The target is a CH-like domain-containing protein from the obscura group.

Target sequence, possibly a single domain of the protein: MSSFRQLNYQQCQTLDQWLLTYGVLLNHRTRHEFSDVLPVARLFNKVHPGRVDLNRYVARNSVALKASNWRIFNARVLKKMNMGLTPKDEDKLARAVEWVQDALLYRLMMTVEEIDDVGQDFSYENSAPKIKKRNQETLM

Starting nanobody (VHH), numbered sequentially along the chain: QLQLVESGGGLVQAGGSLRLSCTASGSILFQGWFRQGPGKEREFVAVINGDGSLTYYVDSVKGRFTISRDNAKNTLYLQMNSLKSEDTAVYYCAAVSPSEEGELYWGKGTRVTVSS

The predicted pose of the binder on its target:
């Protein structure tokens, strides 16, 4: 059940601003760090205190081990929050696929923020073309 | 390299007001304020984007603090009204550069002390 969709420019801007409130900046270094689950699990626990048992996760270096961490996090945390991942999503996160990282974090933001996704003042449809994305373009 | 210079901190009585300023040496994508109280971790206060169209505040300061920018001076402001003793902290200006990689820059901080 992959319901992830690539964020538009306004959604990315809103996400970036929200992440900054937790001291998180998405750049090349942090996106690589976020391919392992532990930094993301820490963020989830800051947003929803007590939701995540951080002791369950050990930092990993390989894609296969990172994907295993994502599978555990999915089963114990994300599915309970109605944010379940497919195995393909787990693999993409472990490979630092940026639009999937953005989509997951945007859903986390939506659990605590009341944001109008049809975005009157913040809709990128009204202010700029869809010619630039944070990362790799994907057909969705 | 982006430089951020804060000013405007000081001693103020509870219920009083202060205005903090932060001048950036170059272009910014987002600019904001964090604070660190005694014995506490640094916490978010408020953020604004470059054109001022998006603002966000931590709940504890909503209605009392106002973030704004003067784009001509490339200066960020934090108007702090109805100050409380729990607002006592070192206030740090932070900014994100508009590069593709983005980098987070910090000022040296300005101290705000709210006395009863």

However plausible they seem, all structures and binding effects described here are predicted, not measured.

The first candidate carries p.Leu104Ser in the binder's third hypervariable loop. The starting design cannot be placed reliably on the target, so Leu104 has no assignable partners. Predicted affinity decreases. The serine variant also lacks a dependable pose, leaving no contacts to explain the loss, and the starting design remains the running best.

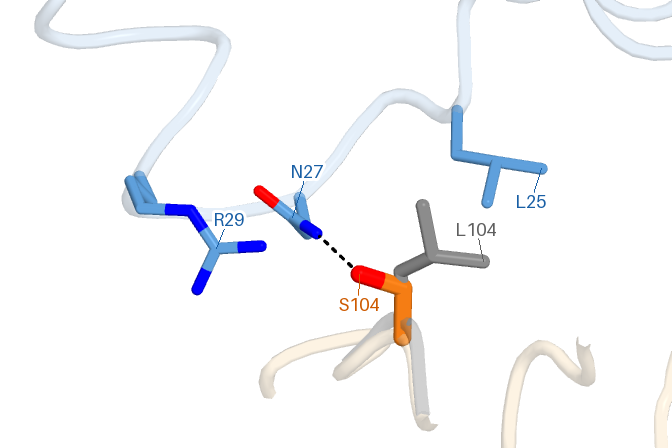
The p.Leu104Ser site with the old binder laid onto the new pose, showing the old side chain in gray, the new in orange, and target Leu25, Asn27 and Arg29 in blue. Only one of the repeated predictions is pictured each time, with dashes for its possible hydrogen bonds; the description keeps to bonds found in a majority of the models.

The mutation p.Leu54Tyr puts an aromatic ring in the region of the binder's second loop, where the contacts of Leu54 are equally uncertain. Computed binding goes down, and the leucine stays. With the complex still ill defined, no structural cause can be given.

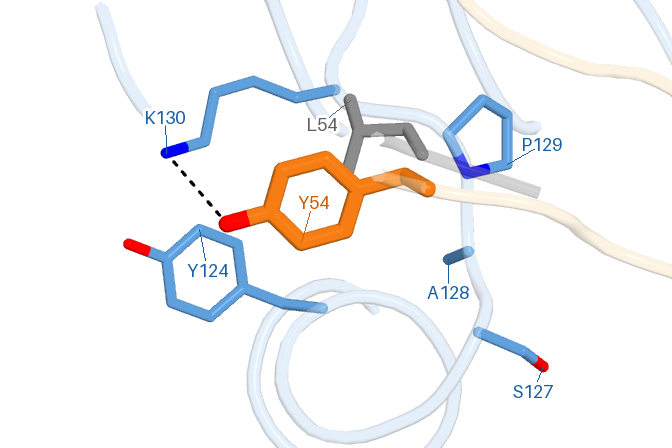
The p.Leu54Tyr site, old binder overlaid on the new pose, with target Tyr124, Ser127, Ala128, Pro129 and Lys130.

With p.Leu104Gly, binder Leu104, still without known partners, loses its side chain altogether. This candidate is inferior to the running best by the score and yields no trustworthy pose. Since serine and glycine both fall short, the leucine's nonpolar bulk may be useful, perhaps in supporting its own loop.

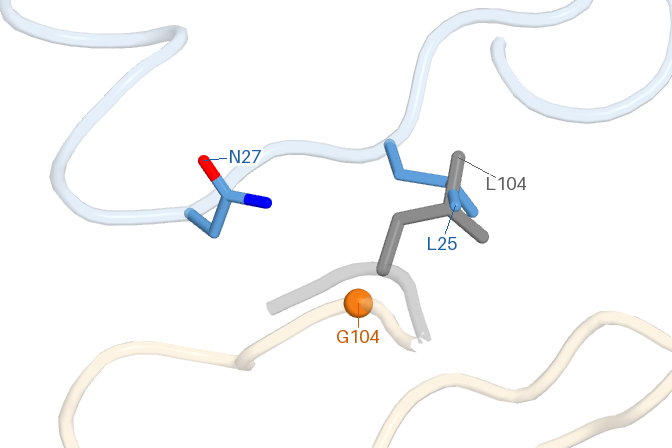
The p.Leu104Gly site, old binder overlaid on the new pose, with target Leu25 and Asn27.

Next, p.Ser53Asp adds a negative charge to the binder's second loop, at a serine whose contacts are undefined. Predicted affinity is essentially unchanged. The binder's placement remains uncertain, and the mutation is not carried forward.

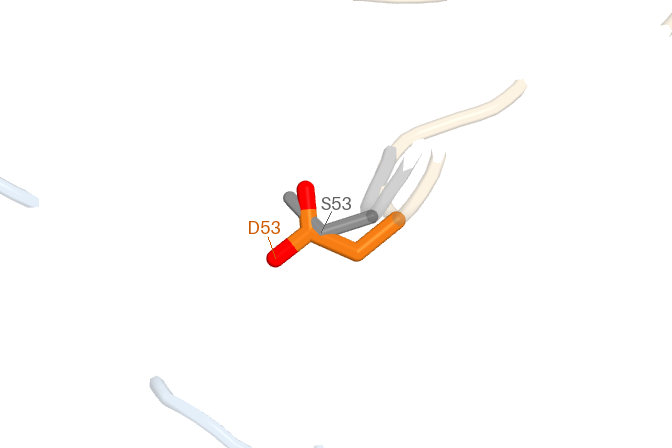
The p.Ser53Asp site, old binder overlaid on the new pose, with no target residue near enough to draw.

The mutation p.Gly102Met gives a long, flexible side chain to a third-loop glycine that has no established contacts. Predicted affinity rises, and this candidate becomes the running best. The binder now adopts a credible pose, with Met102 brushing target Asp16, Leu25, Leu26 and Asn27. Such light contacts explain the gain only in part: methionine may offer nonpolar surface to the two leucines, while replacing glycine may also restrain the loop.

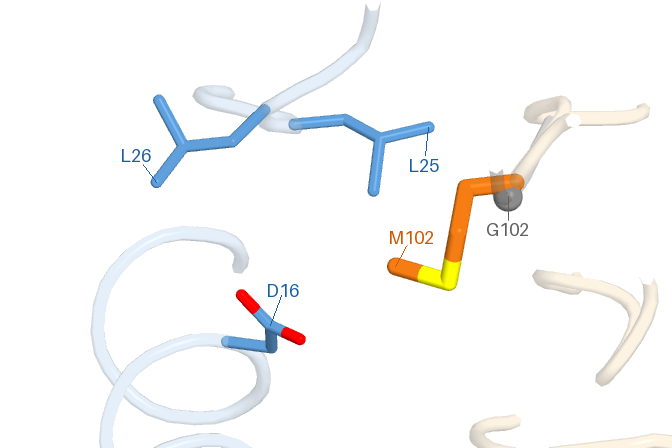
The p.Gly102Met site, old binder overlaid on the new pose, with target Asp16, Leu25 and Leu26.

On this background, p.Phe30Ile replaces a first-loop ring that rests against the helical target residues Gln13, Asp16 and Gln17. Computed binding holds about level, and the running best keeps Phe30. In a shifted pose, Ile30 lies against Asp16, Gln17 and Leu20, suggesting that contact gained at Leu20 offsets that lost at Gln13.

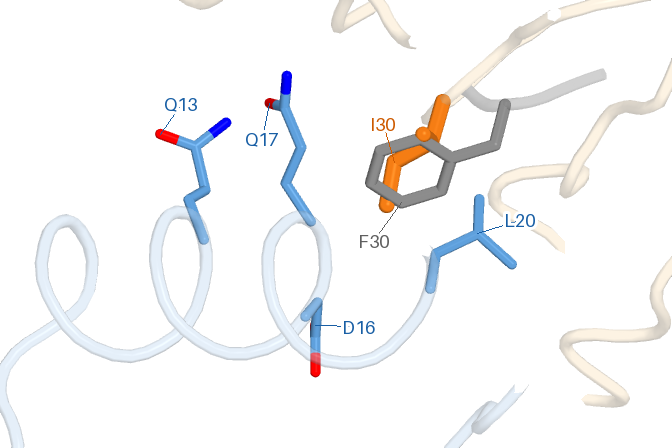
The p.Phe30Ile site with target Gln13, Asp16, Gln17 and Leu20.

Binder Asn49 only grazes target Gln13 and Gln17, and p.Asn49Gln lengthens it by a methylene group while preserving the amide. The candidate is comparable to the running best by the score and is not retained. The pose moves and Gln49 forms a hydrogen bond with target Gln17, but such a bond may do little more than replace those that both amides make with water.

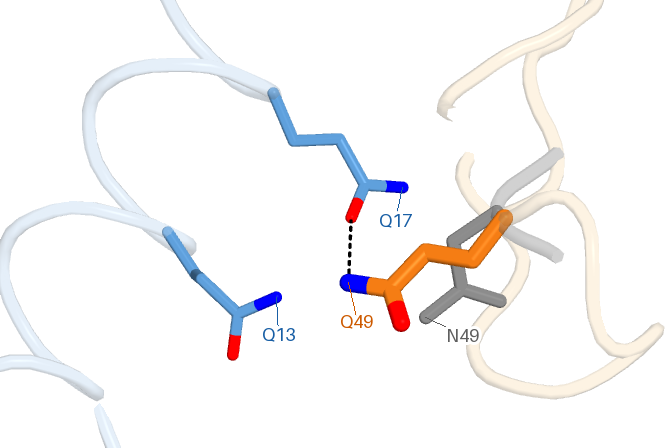
The p.Asn49Gln site with target Gln13 and Gln17.

At the base of the binder's third loop, p.Val96Ile enlarges a valine that sits against target Leu25. Predicted affinity is lower, so Val96 stays. The variant can no longer be positioned with confidence. A plausible inference is that this hydrophobic contact is already snug and has no room for an extra carbon.

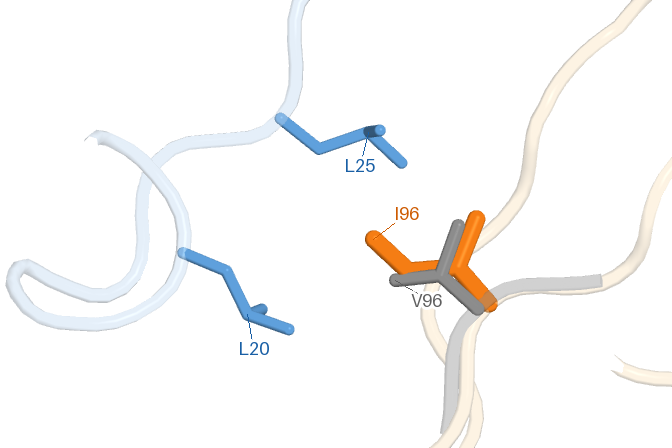
The p.Val96Ile site with target Leu20 and Leu25.

The mutation p.Phe30Tyr adds a hydroxyl to the binder ring that lies along target Gln13, Asp16 and Gln17. Predicted affinity increases, and Tyr30 joins Met102 in the running best. The tyrosine hydrogen-bonds to target Asp16 and packs against Asp16, Gln17 and Leu20. As the pose adjusts, binder Val47 loses its packing against target Gln17, and binder Tyr56 against target Thr21. Isoleucine also reaches Leu20 without any gain, so the likelier source of the benefit is the hydroxyl, a good donor for a carboxylate.

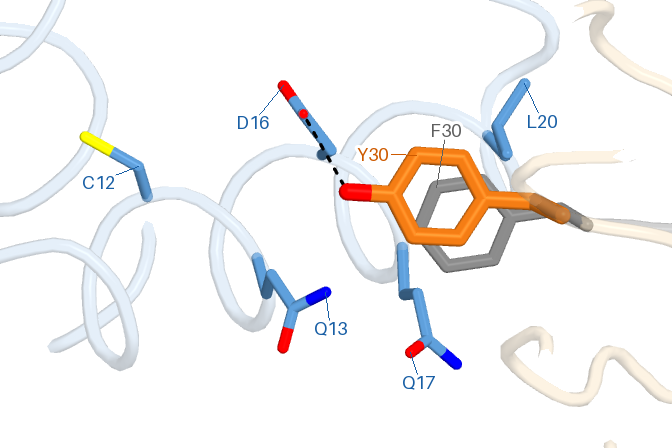
The p.Phe30Tyr site with target Cys12, Gln13, Asp16, Gln17 and Leu20.

The next candidate combines p.Tyr30Thr + p.Ile48Val + p.Ser53Leu + p.Glu103Asp. Beforehand, binder Tyr30 bonds to target Asp16 and lies along its helix, Ile48 skims target Gln17, Ser53 has no consistent partner, and Glu103 lightly meets target Leu25, Asn27 and Arg29. Predicted affinity falls sharply, and the whole set is discarded. No reliable pose survives. Losing the tyrosine's ring and reach is a reasonable suspect, but its effect cannot be separated from those of the other mutations.

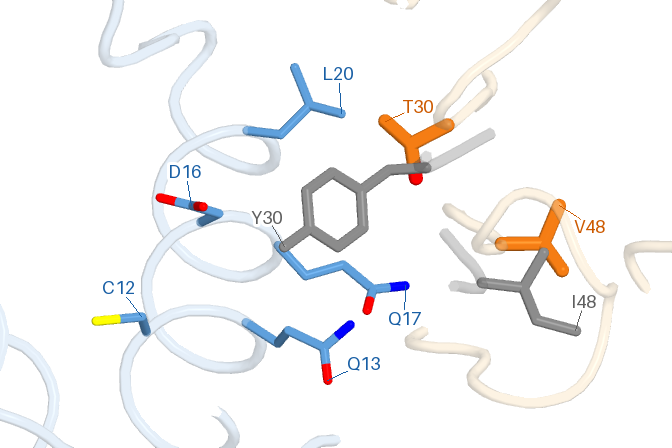
The p.Tyr30Thr + p.Ile48Val sites with target Cys12, Gln13, Asp16, Gln17 and Leu20.

With p.Asn49Val, a branched, nonpolar side chain replaces the binder amide that lightly touches target Gln13 and Gln17. The candidate is far inferior by the score, and Asn49 is kept. The modelled complex loses its defined arrangement. Because glutamine is tolerated here and valine is not, the position probably needs a polar group facing the target's glutamines, or a backbone shape that branching near the main chain disfavors.

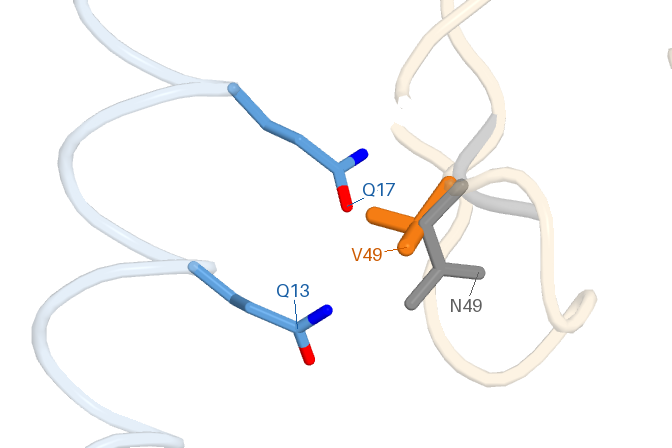
The p.Asn49Val variant laid onto the earlier design's pose, with target Gln13 and Gln17.

In the binder's second loop, p.Asp51Leu removes the charge of an aspartate that makes no lasting contact with the target. Computed binding goes up, making this the running best. Leu51 has no steady partner either, but the pose changes so that binder Tyr30 packs against target Gln13 and binder Tyr56 returns to target Thr21. The benefit therefore seems indirect, perhaps arising from altered loop shape or reduced negative charge.

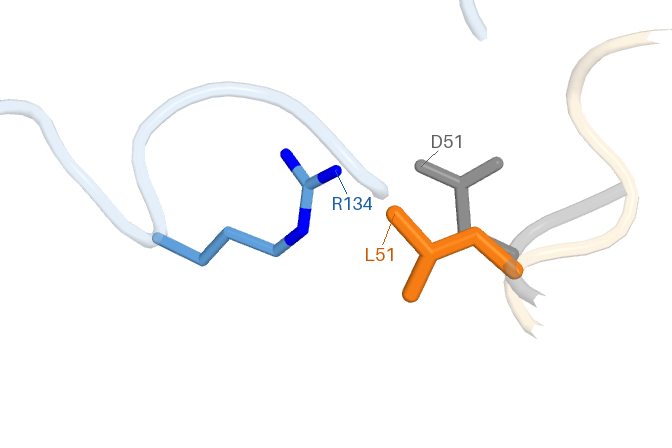
The p.Asp51Leu site, old binder overlaid on the new pose, with target Arg134.

The mutation p.Ile48Thr makes binder residue 48, in marginal contact with target Gln17, smaller and more polar. Predicted affinity stays about the same, and the running best stands. Thr48 touches Gln17 just as faintly, which suggests that neither side chain contributes much to the interface.

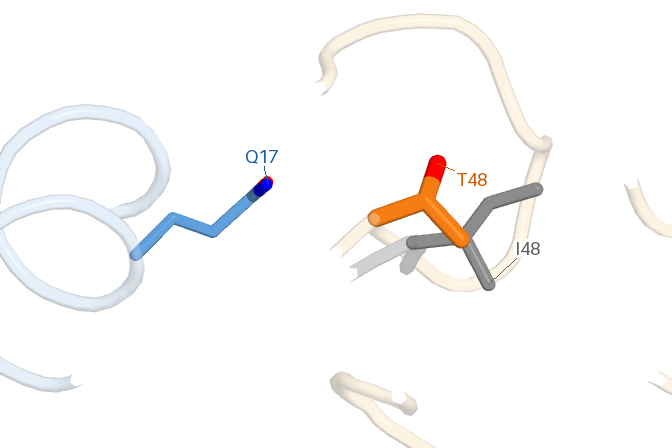
The p.Ile48Thr site with target Gln17.

That mutation reappears in p.Ile48Thr + p.Glu100Tyr + p.Glu101Gln + p.Glu103Asp. In the running best, Ile48 grazes target Gln17, Glu100 has no stable partner, Glu101 brushes target Asn27, and Glu103 now forms a salt bridge with target Arg29. Predicted affinity is higher, and all four mutations are carried forward.

In the shifted pose, binder Tyr100 packs against target His28 and hydrogen-bonds to it. Gln101 lightly meets target Asn27 and His28, Asp103 preserves the salt bridge, and Thr48 still grazes Gln17. The tyrosine is an attractive explanation, as its ring and hydroxyl both suit a histidine, and the loop's reduced negative charge may also help. Only p.Ile48Thr has been examined alone, with a neutral result, so no single mutation can take the credit.

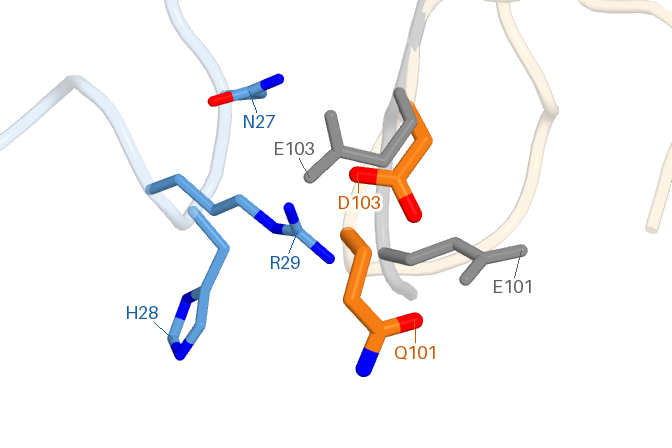
The p.Glu101Gln + p.Glu103Asp sites, old binder overlaid on the new pose, with target Asn27, His28 and Arg29.

Beside binder Tyr30, p.Leu29Phe enlarges a leucine in glancing contact with target Tyr9 and Gln13. Computed binding goes down steeply, and Leu29 remains. Phe29 finds no consistent partner, and the binder moves: its Gln101 gains a backbone hydrogen bond to target Asn27, while its Tyr56 loses the packing against target Thr21. The rigid ring may disturb the seating of the first loop, although these contacts hardly explain so large a loss.

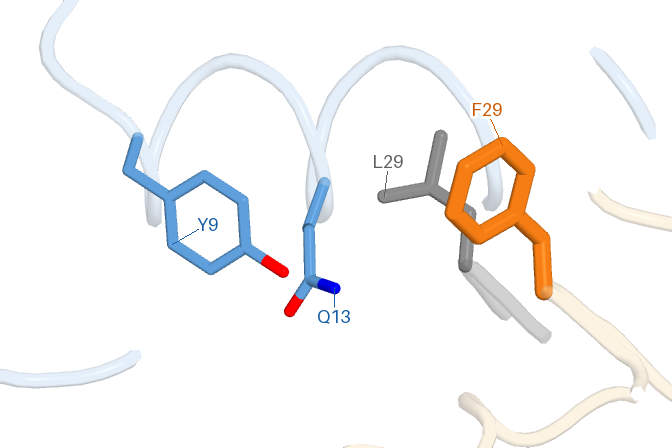
The p.Leu29Phe site with target Tyr9 and Gln13.

The mutation p.Tyr56Thr substitutes a small hydroxyl-bearing side chain for the binder ring that lies against target Gln17, Trp18 and Thr21. The candidate is superior by the score and becomes the running best. Thr56 hydrogen-bonds to target Gln17, and a change of pose brings binder Leu54 against target Gln13. Binder Tyr30 gives up its packing against target Leu20, and Asp103 its salt bridge to target Arg29. The smaller residue may let the second loop settle onto the helix well enough to outweigh those losses.

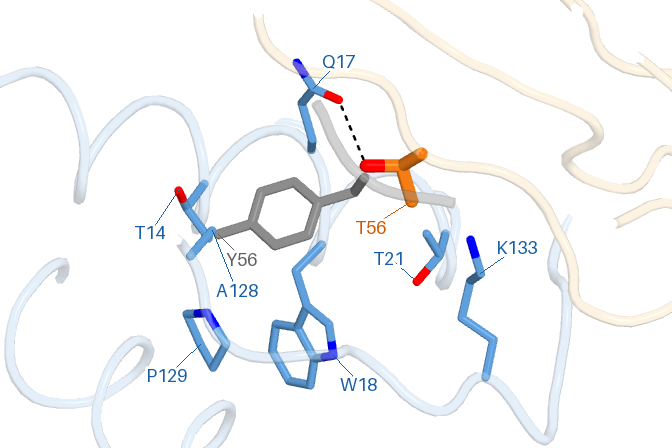
The p.Tyr56Thr site with target residues including Thr14, Gln17, Trp18 and Thr21.

The overall best design is thus p.Phe30Tyr + p.Ile48Thr + p.Asp51Leu + p.Tyr56Thr + p.Glu100Tyr + p.Glu101Gln + p.Gly102Met + p.Glu103Asp. Its predicted affinity is far higher than that of the starting nanobody, and its interface is modelled with confidence.

Its sequence is: QLQLVESGGGLVQAGGSLRLSCTASGSILYQGWFRQGPGKEREFVAVTNGLGSLTTYVDSVKGRFTISRDNAKNTLYLQMNSLKSEDTAVYYCAAVSPSYQMDLYWGKGTRVTVSS

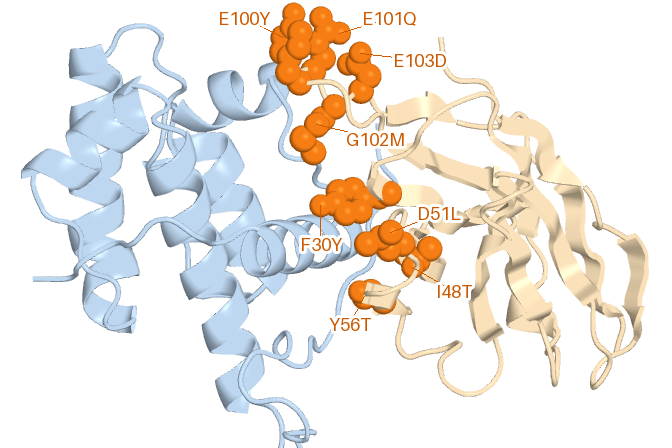
The whole final complex, with the target in pale blue, the binder in pale orange, and side chains that differ from the start as orange spheres.

The predictions favor a binder that covers the target's helical face from Gln13 to Thr21 and reaches the adjoining loop at Leu25 and Asn27. The polar part of that face is best met by packing combined with hydrogen bonds. Binder Tyr30 lies across target Gln13, Asp16 and Gln17 and bonds to Asp16, while the amide of binder Asn49 bonds to Gln13. Target Gln17 is a focal point, hydrogen-bonding to the small Thr56, packing against Val47, and making a backbone hydrogen bond with Leu54, a binder residue that also covers target Gln13 and Thr14.

The nonpolar part is matched by hydrophobic side chains, with binder Phe44 against target Leu20 and Thr21, and binder Val96 against target Leu25. Methionine is favored over glycine at binder position 102, where it packs against target Asn27 and makes a backbone hydrogen bond with it. Leucine is favored over aspartate at position 51, apparently indirectly, whereas Tyr100, Gln101 and Asp103 are supported only as part of a group. The salt bridge to target Arg29 appears dispensable.

In the backgrounds examined, the predictions disfavor enlarging binder Leu29 to phenylalanine or Val96 to isoleucine, replacing Asn49 with valine, and the combined change that removes Tyr30. They also disfavor tyrosine at position 54 and serine or glycine at position 104, although those comparisons come from designs without a defined pose.